Scientist: How does a nanobody grip a site where hydrophobic patches lie among charged and polar side chains? The target is a putative PIN-family toxin component of a toxin-antitoxin system from Mucilaginibacter.

Target sequence: MTIVLDCNIWLSLAISRQTNFLYQLQKSGINVATCQDLFEELSNVLSRSKFKKYFSDVDIKNLLDIYNLITNTYHISKIERVVSDKKDNYLFALSKMAKADYFITGDKLLLQVNKYELTLMVTLSDFKKIVAANF

Starting nanobody: DVQLVESGGGLVQPGGSLRLSCAASGDIFFILEMGWYRQAPGKQRELVATITYGGSIDYADSVKGRFTISRDNAKNTVYLQMNSLRPEDTAVYYCNAEQLEYSDEIEEYWGQGTLVTVSS

Co-folded model of the target and the binder:
Amino acid sequence: MTIVLDCNIWLSLAISRQTNFLYQLQKSGINVATCQDLFEELSNVLSRSKFKKYFSDVDIKNLLDIYNLITNTYHISKIERVVSDKKDNYLFALSKMAKADYFITGDKLLLQVNKYELTLMVTLSDFKKIVAANF
Amino acid sequence: DVQLVESGGGLVQPGGSLRLSCAASGDIFFILEMGWYRQAPGKQRELVATITYGGSIDYADSVKGRFTISRDNAKNTVYLQMNSLRPEDTAVYYCNAEQLEYSDEIEEYWGQGTLVTVSS
């Protein structure tokens, strides 16, 4: 099973103290795909002053350590326009390159798309149910 | 878009109690923080209490020991238990929420307010 986690899914799991779920993905042999654009977005968000209220320096280090431990990096050479929001298009390119089964997002517009190529758009809640049923 | 709906306001005698609630609905992804603010006539809006998703709480000094904030993350609802109410607690109480948007921005939302009157 191959998945892509949207940047805000990484953030939500960290803030909600659910980082054990990320370790569960690795232990289950789930391939968590990433790319340089996703790492740069995550790192940029974690550095913003408005997020410091929710993330200590220790929280940031722990999240990035988990990210580096569990993810496999893909090189994205071409980004096609799938949606109008430019930052979402690299996630579609990543999903296609990695042949992801699931793209986990909170974005209601992406969830309404439902499927891109072989990839299903799902919420974190629905994905947790999928993991519980299969692993 | 997110809507906040307050309830539980009313008229109460000094020393009495009220419980306010506020439910968030609409385009909810992840509500980082919820809180209560109040505005008395002719005064600036002031913080009463805030609570984060993880349970970190901040109270205004004027309400410490009398008010208790709590939150149900599953229902996206915040509560304010107000005990030992005083005439100076009379105000319109506003619900506030800060949400992590799917754009990785934090956006702030306000309710319409609920009136609390503490009078003999």

Colleague: It has to cover the nonpolar surface without stranding charges. With each chain numbered sequentially, without antibody numbering, the target offers helical residues such as Leu11, Ile15, Phe51 and Tyr54, bordered by Glu41, Arg48 and several lysines. The nanobody meets them mainly through CDR1 and CDR3. All structures and binding effects here are computed estimates, untested by experiment.

Scientist: Take the starting design as the current lead. What does Y53F/L100V do?

Colleague: It is predicted to bind far worse. In the lead, CDR2's Tyr53 rests on the target's Ser16, and CDR3's Leu100 on its Leu11 and Phe51. The changes remove a hydroxyl and shorten a hydrophobic side chain, but the variant has no reliable pose to show which matters.

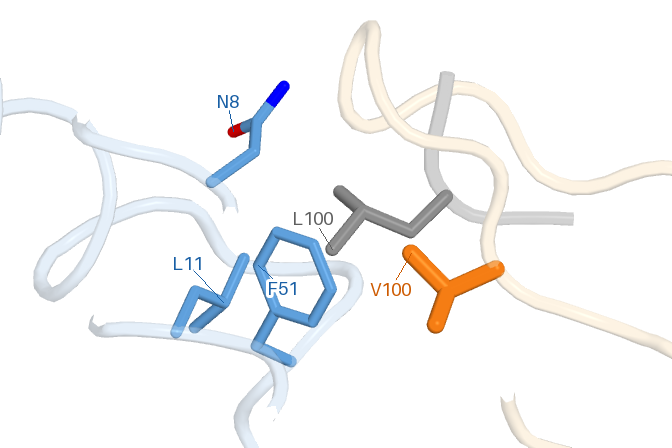
L100V is shown beside target Asn8, Leu11 and Phe51, with the old side chain gray, the new one orange and the target's residues blue. Only one of the repeated predictions is pictured each time, with dashes for its possible hydrogen bonds; the text counts only contacts that most of the models share.

Scientist: What about Y102P, in CDR3?

Colleague: Predicted binding is about the same, so the lead stays. Proline keeps tyrosine's packing on the target's Asp107 but loses the backbone hydrogen bond to its Asn8. The aromatic ring seems dispensable here.

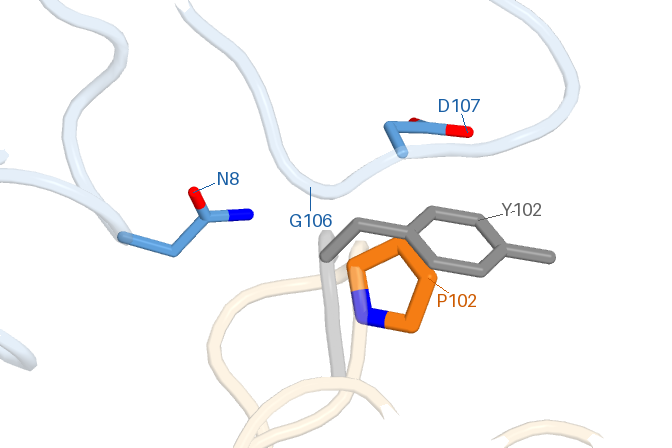
Y102P is shown with target Asn8, Gly106 and Asp107.

Scientist: And L32P/E33P, in CDR1?

Colleague: That variant is expected to bind far worse. The lead's Leu32 covers target Ile15 and Tyr54, while its Glu33 forms a salt bridge with target Lys53. The charge is gone and adjacent prolines may distort the loop, but no dependable pose emerges to check this.

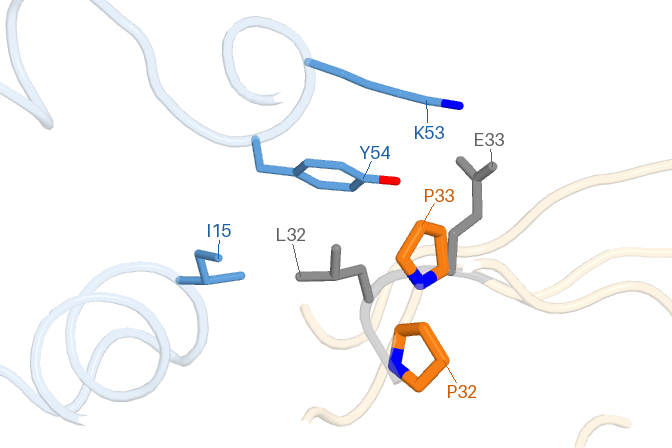
L32P/E33P, laid onto the earlier design's pose, appears beside target Ile15, Lys53 and Tyr54.

Scientist: How does F30I/E33L fare?

Colleague: It is predicted to bind worse, and its placement is uncertain. Phe30, in CDR1, ordinarily lies against the target's Ser12, Ile15 and Ser16. Isoleucine is smaller, and leucine at 33 cannot pair with the target's Lys53. Either could contribute.

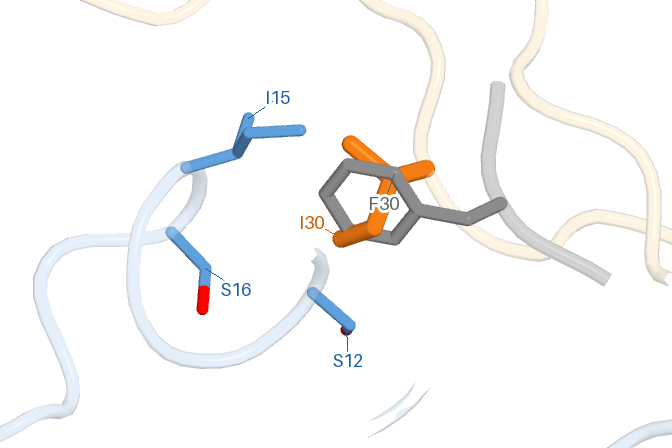
F30I is shown with target Ser12, Ile15 and Ser16.

Scientist: And F30I alone?

Colleague: Predicted binding is essentially unchanged, and the lead stands. Ile30 keeps target Ser12 and Ile15 but loses Ser16, while the binder's Thr52 and Tyr53 pick up target Tyr54 and Ile15, respectively. This points to E33L as the liability in the previous pair, at least in that combination.

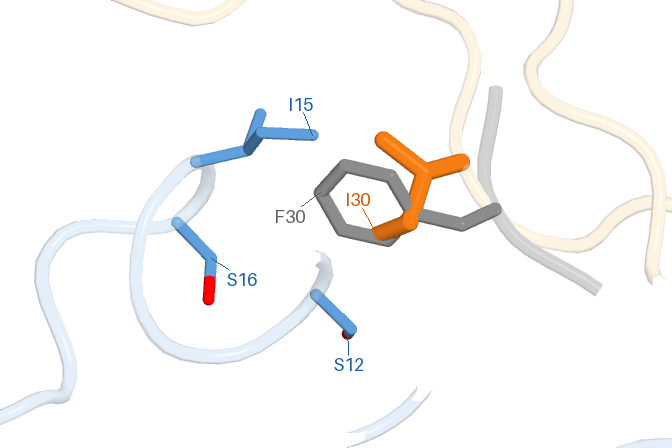
F30I appears against target Ser12, Ile15 and Ser16.

Scientist: What happens with L32M/Y102P?

Colleague: This variant is predicted to bind better and becomes the current lead. Met32 covers target Ile15 and Tyr54, as leucine did. Pro102 now keeps the backbone hydrogen bond to target Asn8 and touches Gly106 as well as Asp107, and the binder's Asp104 reaches target Leu11. Since Y102P alone was neutral, the gain may come from flexible methionine or from the pairing.

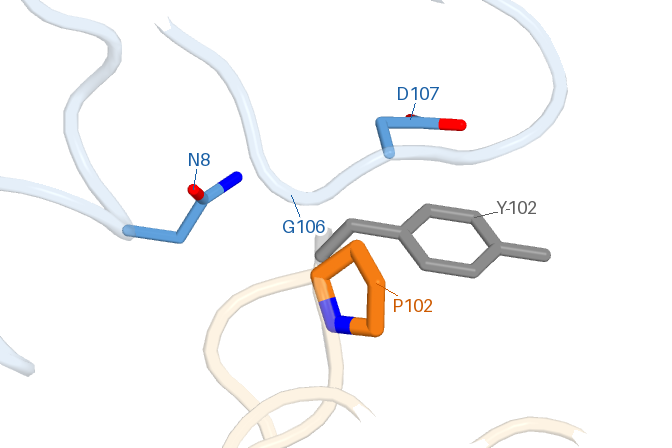
Y102P is drawn among target Asn8, Gly106 and Asp107.

Scientist: What does D104L do in CDR3?

Colleague: It is expected to bind better, so Leu104 carries forward in the new lead. Aspartate sat close to the target's Glu41, like charge against like. Leucine packs on that glutamate, retaining contacts with target Cys7, Asn8 and Val45 and the backbone hydrogen bond to Arg48. Relief of repulsion plausibly outweighs the losses, which include a hydrogen bond to the Asn8 backbone and contact with Leu11.

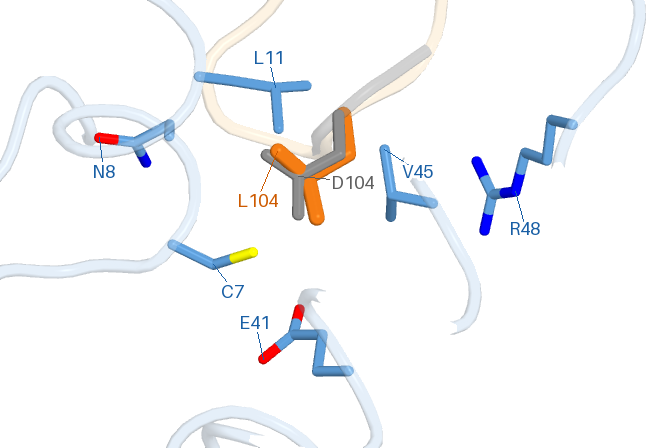
D104L is shown with target Cys7, Asn8, Leu11, Glu41, Val45 and Arg48.

Scientist: How about M32P/E33L?

Colleague: The prediction is that it binds worse. Pro32 holds the target's Tyr54 but misses Ile15, which methionine reached. Leu33 only grazes target Lys53 and Tyr54, where glutamate had a salt bridge and packing. Losing that charge pair may hurt, though proline's share is unresolved.

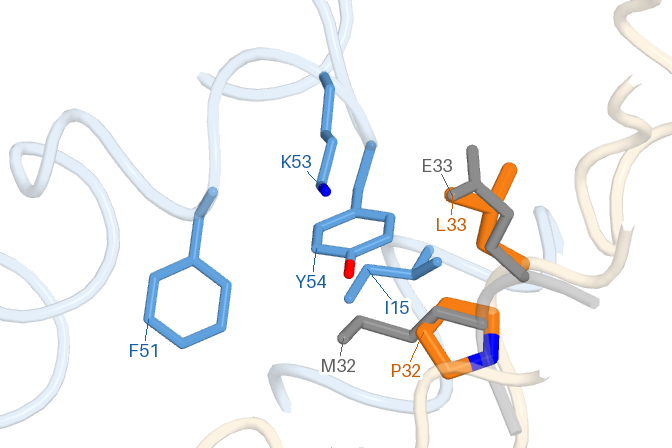
M32P/E33L is shown near target Ile15, Phe51, Lys53 and Tyr54.

Scientist: And F30I/I106D?

Colleague: Those changes are predicted to weaken binding. Ile30 retains only Ile15 of phenylalanine's three target partners. In CDR3, Asp106 gains a salt bridge to target Lys50 but gives up isoleucine's contact with Phe51, and the binder's Glu105 loses its own bridge to Lys50. The variant seems to shed packing merely to exchange one charge pair for another.

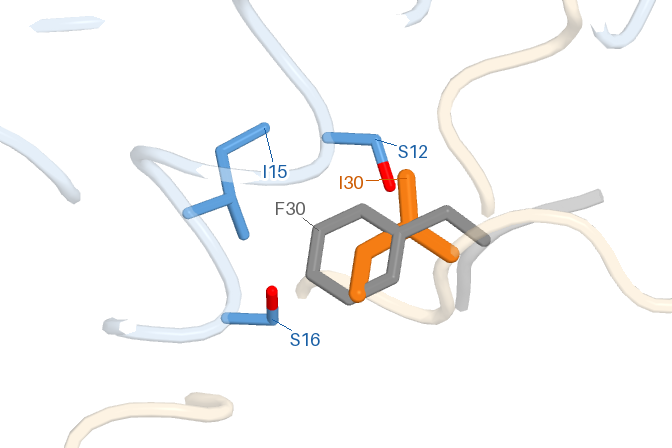
F30I is drawn beside target Ser12, Ile15 and Ser16.

Scientist: What comes of Y53H/P102Y?

Colleague: It is modelled to bind worse. His53 still meets the target's Ser16. Tyr102 keeps target Asn8 and Asp107 but lacks proline's contact with Gly106, and the binder's Glu105 parts from target Lys50. Proline may help shape CDR3 in this lead, but histidine could also be responsible.

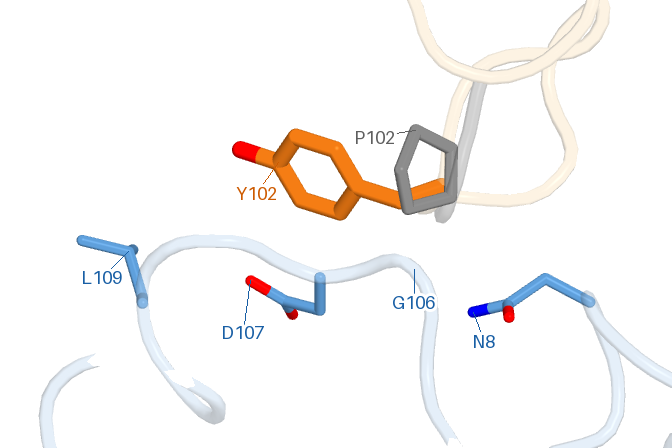
P102Y is shown with target Asn8, Gly106, Asp107 and Leu109.

Scientist: What about F30I/M32P?

Colleague: Together they are predicted to bind better, and both enter the current lead. Ile30 keeps target Ser12, Ile15 and Ser16, and Pro32 keeps Ile15 and Tyr54. The additions lie elsewhere: the binder's Tyr53 and Leu100 reach target Ile15, and its Ile106 reaches target Tyr54, although its Glu33 loses that contact. A more compact CDR1 may let neighbors close in. Unlike the earlier Pro32 variants, this one also retains Glu33.

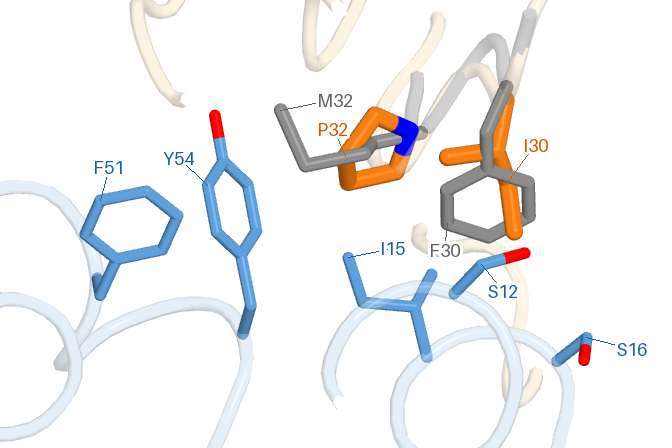
F30I/M32P appears with target Ser12, Ile15, Ser16, Phe51 and Tyr54.

Scientist: How does D27F/I106T compare?

Colleague: It is expected to bind worse. In CDR1, Phe27 still touches the target's Lys108 but cannot make aspartate's salt bridge. Thr106 just brushes target Lys50, whereas isoleucine packed against Lys50, Phe51 and Tyr54. A charge pair and hydrophobic cover disappear together, so their costs cannot be separated.

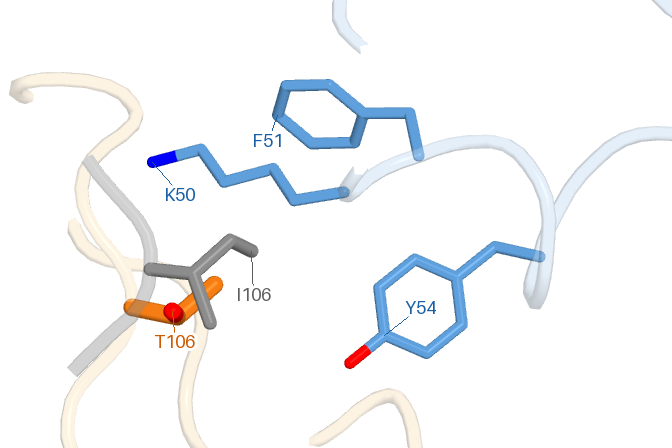
I106T is shown beside target Lys50, Phe51 and Tyr54.

Scientist: And F29S/E98L?

Colleague: Predicted binding is far worse. CDR1's Phe29 lay across target Asn8, Ser12 and Gly106, while little serine makes no lasting contact. In CDR3, Glu98 had a salt bridge to target Lys53 and a hydrogen bond to Tyr54, neither of which leucine can form. Both losses probably weigh on the result.

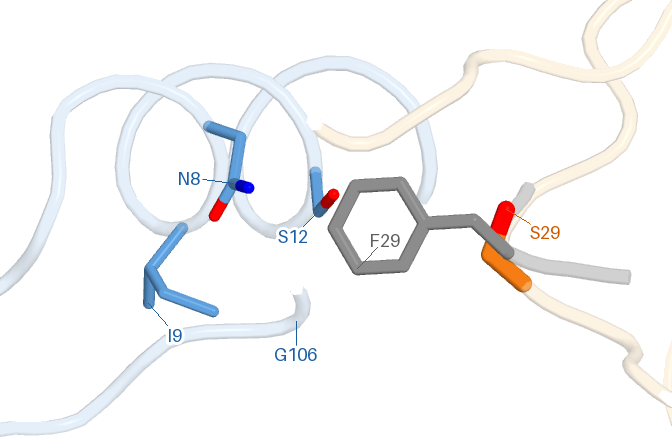
F29S is shown with target Asn8, Ile9, Ser12 and Gly106.

Scientist: What does I30P/P32L give?

Colleague: A variant predicted to bind far worse. Pro30 loses the target's Ser16 while keeping Ser12 and Ile15, and Leu32 touches target Ile15 and Tyr54 as proline did. The binder's Glu98 also loses its bridge to target Lys53, and its Ile106 leaves Tyr54. Moving the proline may reshape CDR1, since the local contacts hardly explain so large a drop.

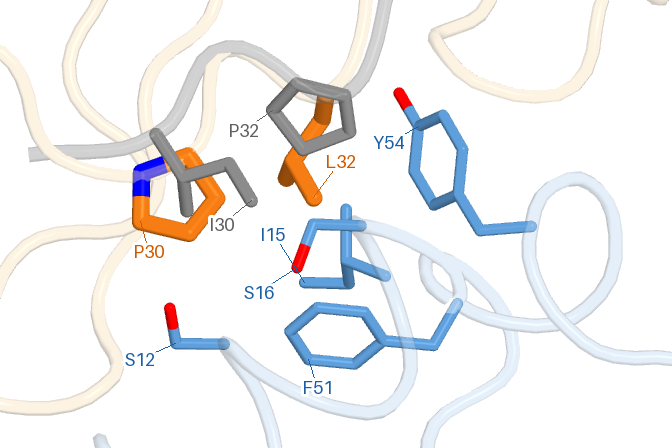
I30P/P32L is drawn with target Ser12, Ile15, Ser16, Phe51 and Tyr54.

Scientist: What about L104Y?

Colleague: It is expected to bind worse. Tyrosine adds packing on target Leu11 and Phe51 and hydrogen bonds to Glu41 and the Asn8 backbone, and its own backbone bonds to Lys50 instead of Arg48. Meanwhile the binder's Leu100, Pro102 and Ile106 lose contacts with target Ile15, Asn8 and Lys50, respectively. The bulky ring apparently makes its contacts at the expense of the rest of CDR3.

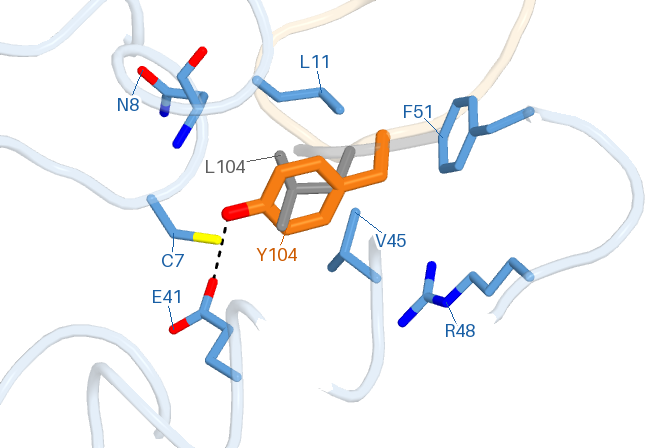
L104Y is shown among target Cys7, Asn8, Leu11, Glu41, Val45, Arg48 and Phe51.

Scientist: And P102T/L104H?

Colleague: That pair is modelled to bind far worse. Thr102 keeps only target Asp107, losing Gly106 and the backbone bond to Asn8, which the binder's Glu101 takes up. His104 adds hydrogen bonds to target Asn8 and Glu41, but the binder's Leu100 leaves target Ile15. New polar bonds must compete with water and may not repay a looser loop.

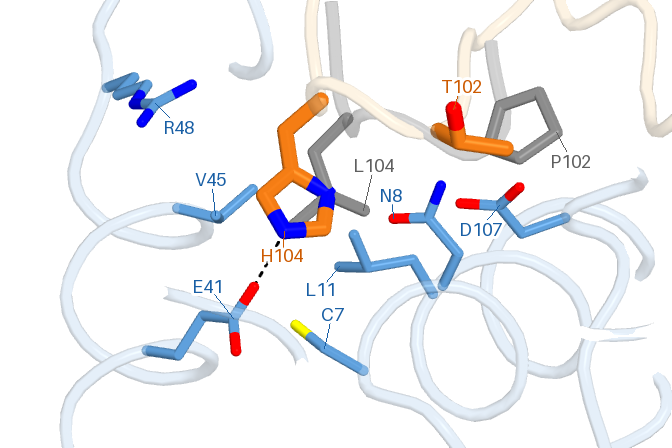
P102T/L104H appears with target Cys7, Asn8, Leu11, Glu41, Val45, Arg48 and Asp107.

Scientist: How does P32F/P102F fare?

Colleague: It is predicted to bind far worse, and the pose shifts. Phe32 trades target Ile15 for Phe51 and adds a backbone hydrogen bond to Tyr54, while Phe102 keeps proline's partners. The binder's Phe29 loses target Gly106, and its Ile30 loses Ser12 and Ser16. Replacing both prolines with large rings probably disturbs how the loops sit.

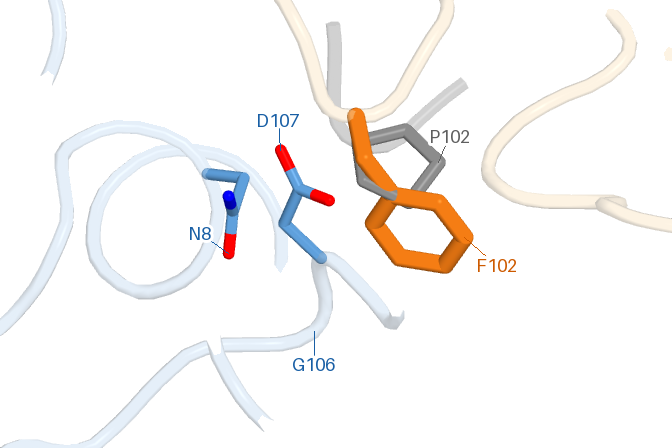
P102F is shown beside target Asn8, Gly106 and Asp107.

Scientist: Which design comes out best overall?

Colleague: The current lead, carrying F30I/L32P/Y102P/D104L relative to the start. It is predicted to bind far better than the starting design, with a confidently modelled interface.

Its sequence is: DVQLVESGGGLVQPGGSLRLSCAASGDIFIIPEMGWYRQAPGKQRELVATITYGGSIDYADSVKGRFTISRDNAKNTVYLQMNSLRPEDTAVYYCNAEQLEPSLEIEEYWGQGTLVTVSS

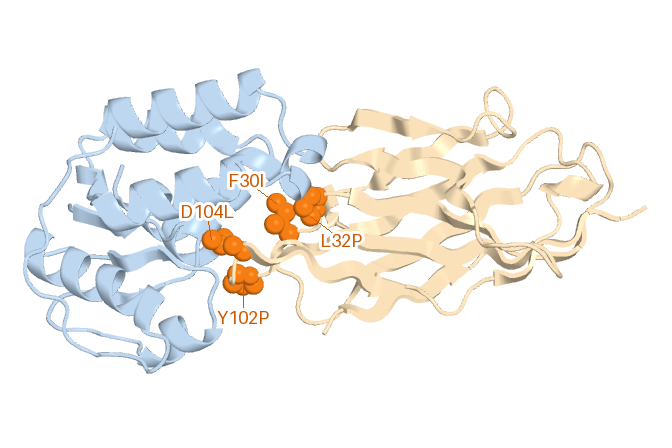
The whole final complex is shown with the target pale blue, the binder pale orange and the side chains that differ from the start as orange spheres.

Scientist: So what does this target want from a binder?

Colleague: The predictions favor close nonpolar packing bordered by acids that meet the target's basic residues. The binder's Ile30, Pro32, Tyr53 and Leu100 gather around target Ile15, its Ile106 covers Phe51 and Tyr54, and its aromatic Phe29 lies over Asn8 and Ser12. Compact proline suits binder positions 32 and 102 in this combination, and position 104 favors a medium-sized, uncharged aliphatic side chain beside target Glu41.

Around that core, the favored design pairs Asp27 with target Lys108, Glu33 and Glu98 with target Lys53, and Glu105 with target Arg48. The predictions argue against an acid or tyrosine at 104 and, less firmly because the changes came in pairs, against stripping those acids at 27, 33 or 98, putting polar residues at 29 or 106, or moving the proline to 30. Extra contacts at one position appear to be a poor trade when its neighbors lose theirs.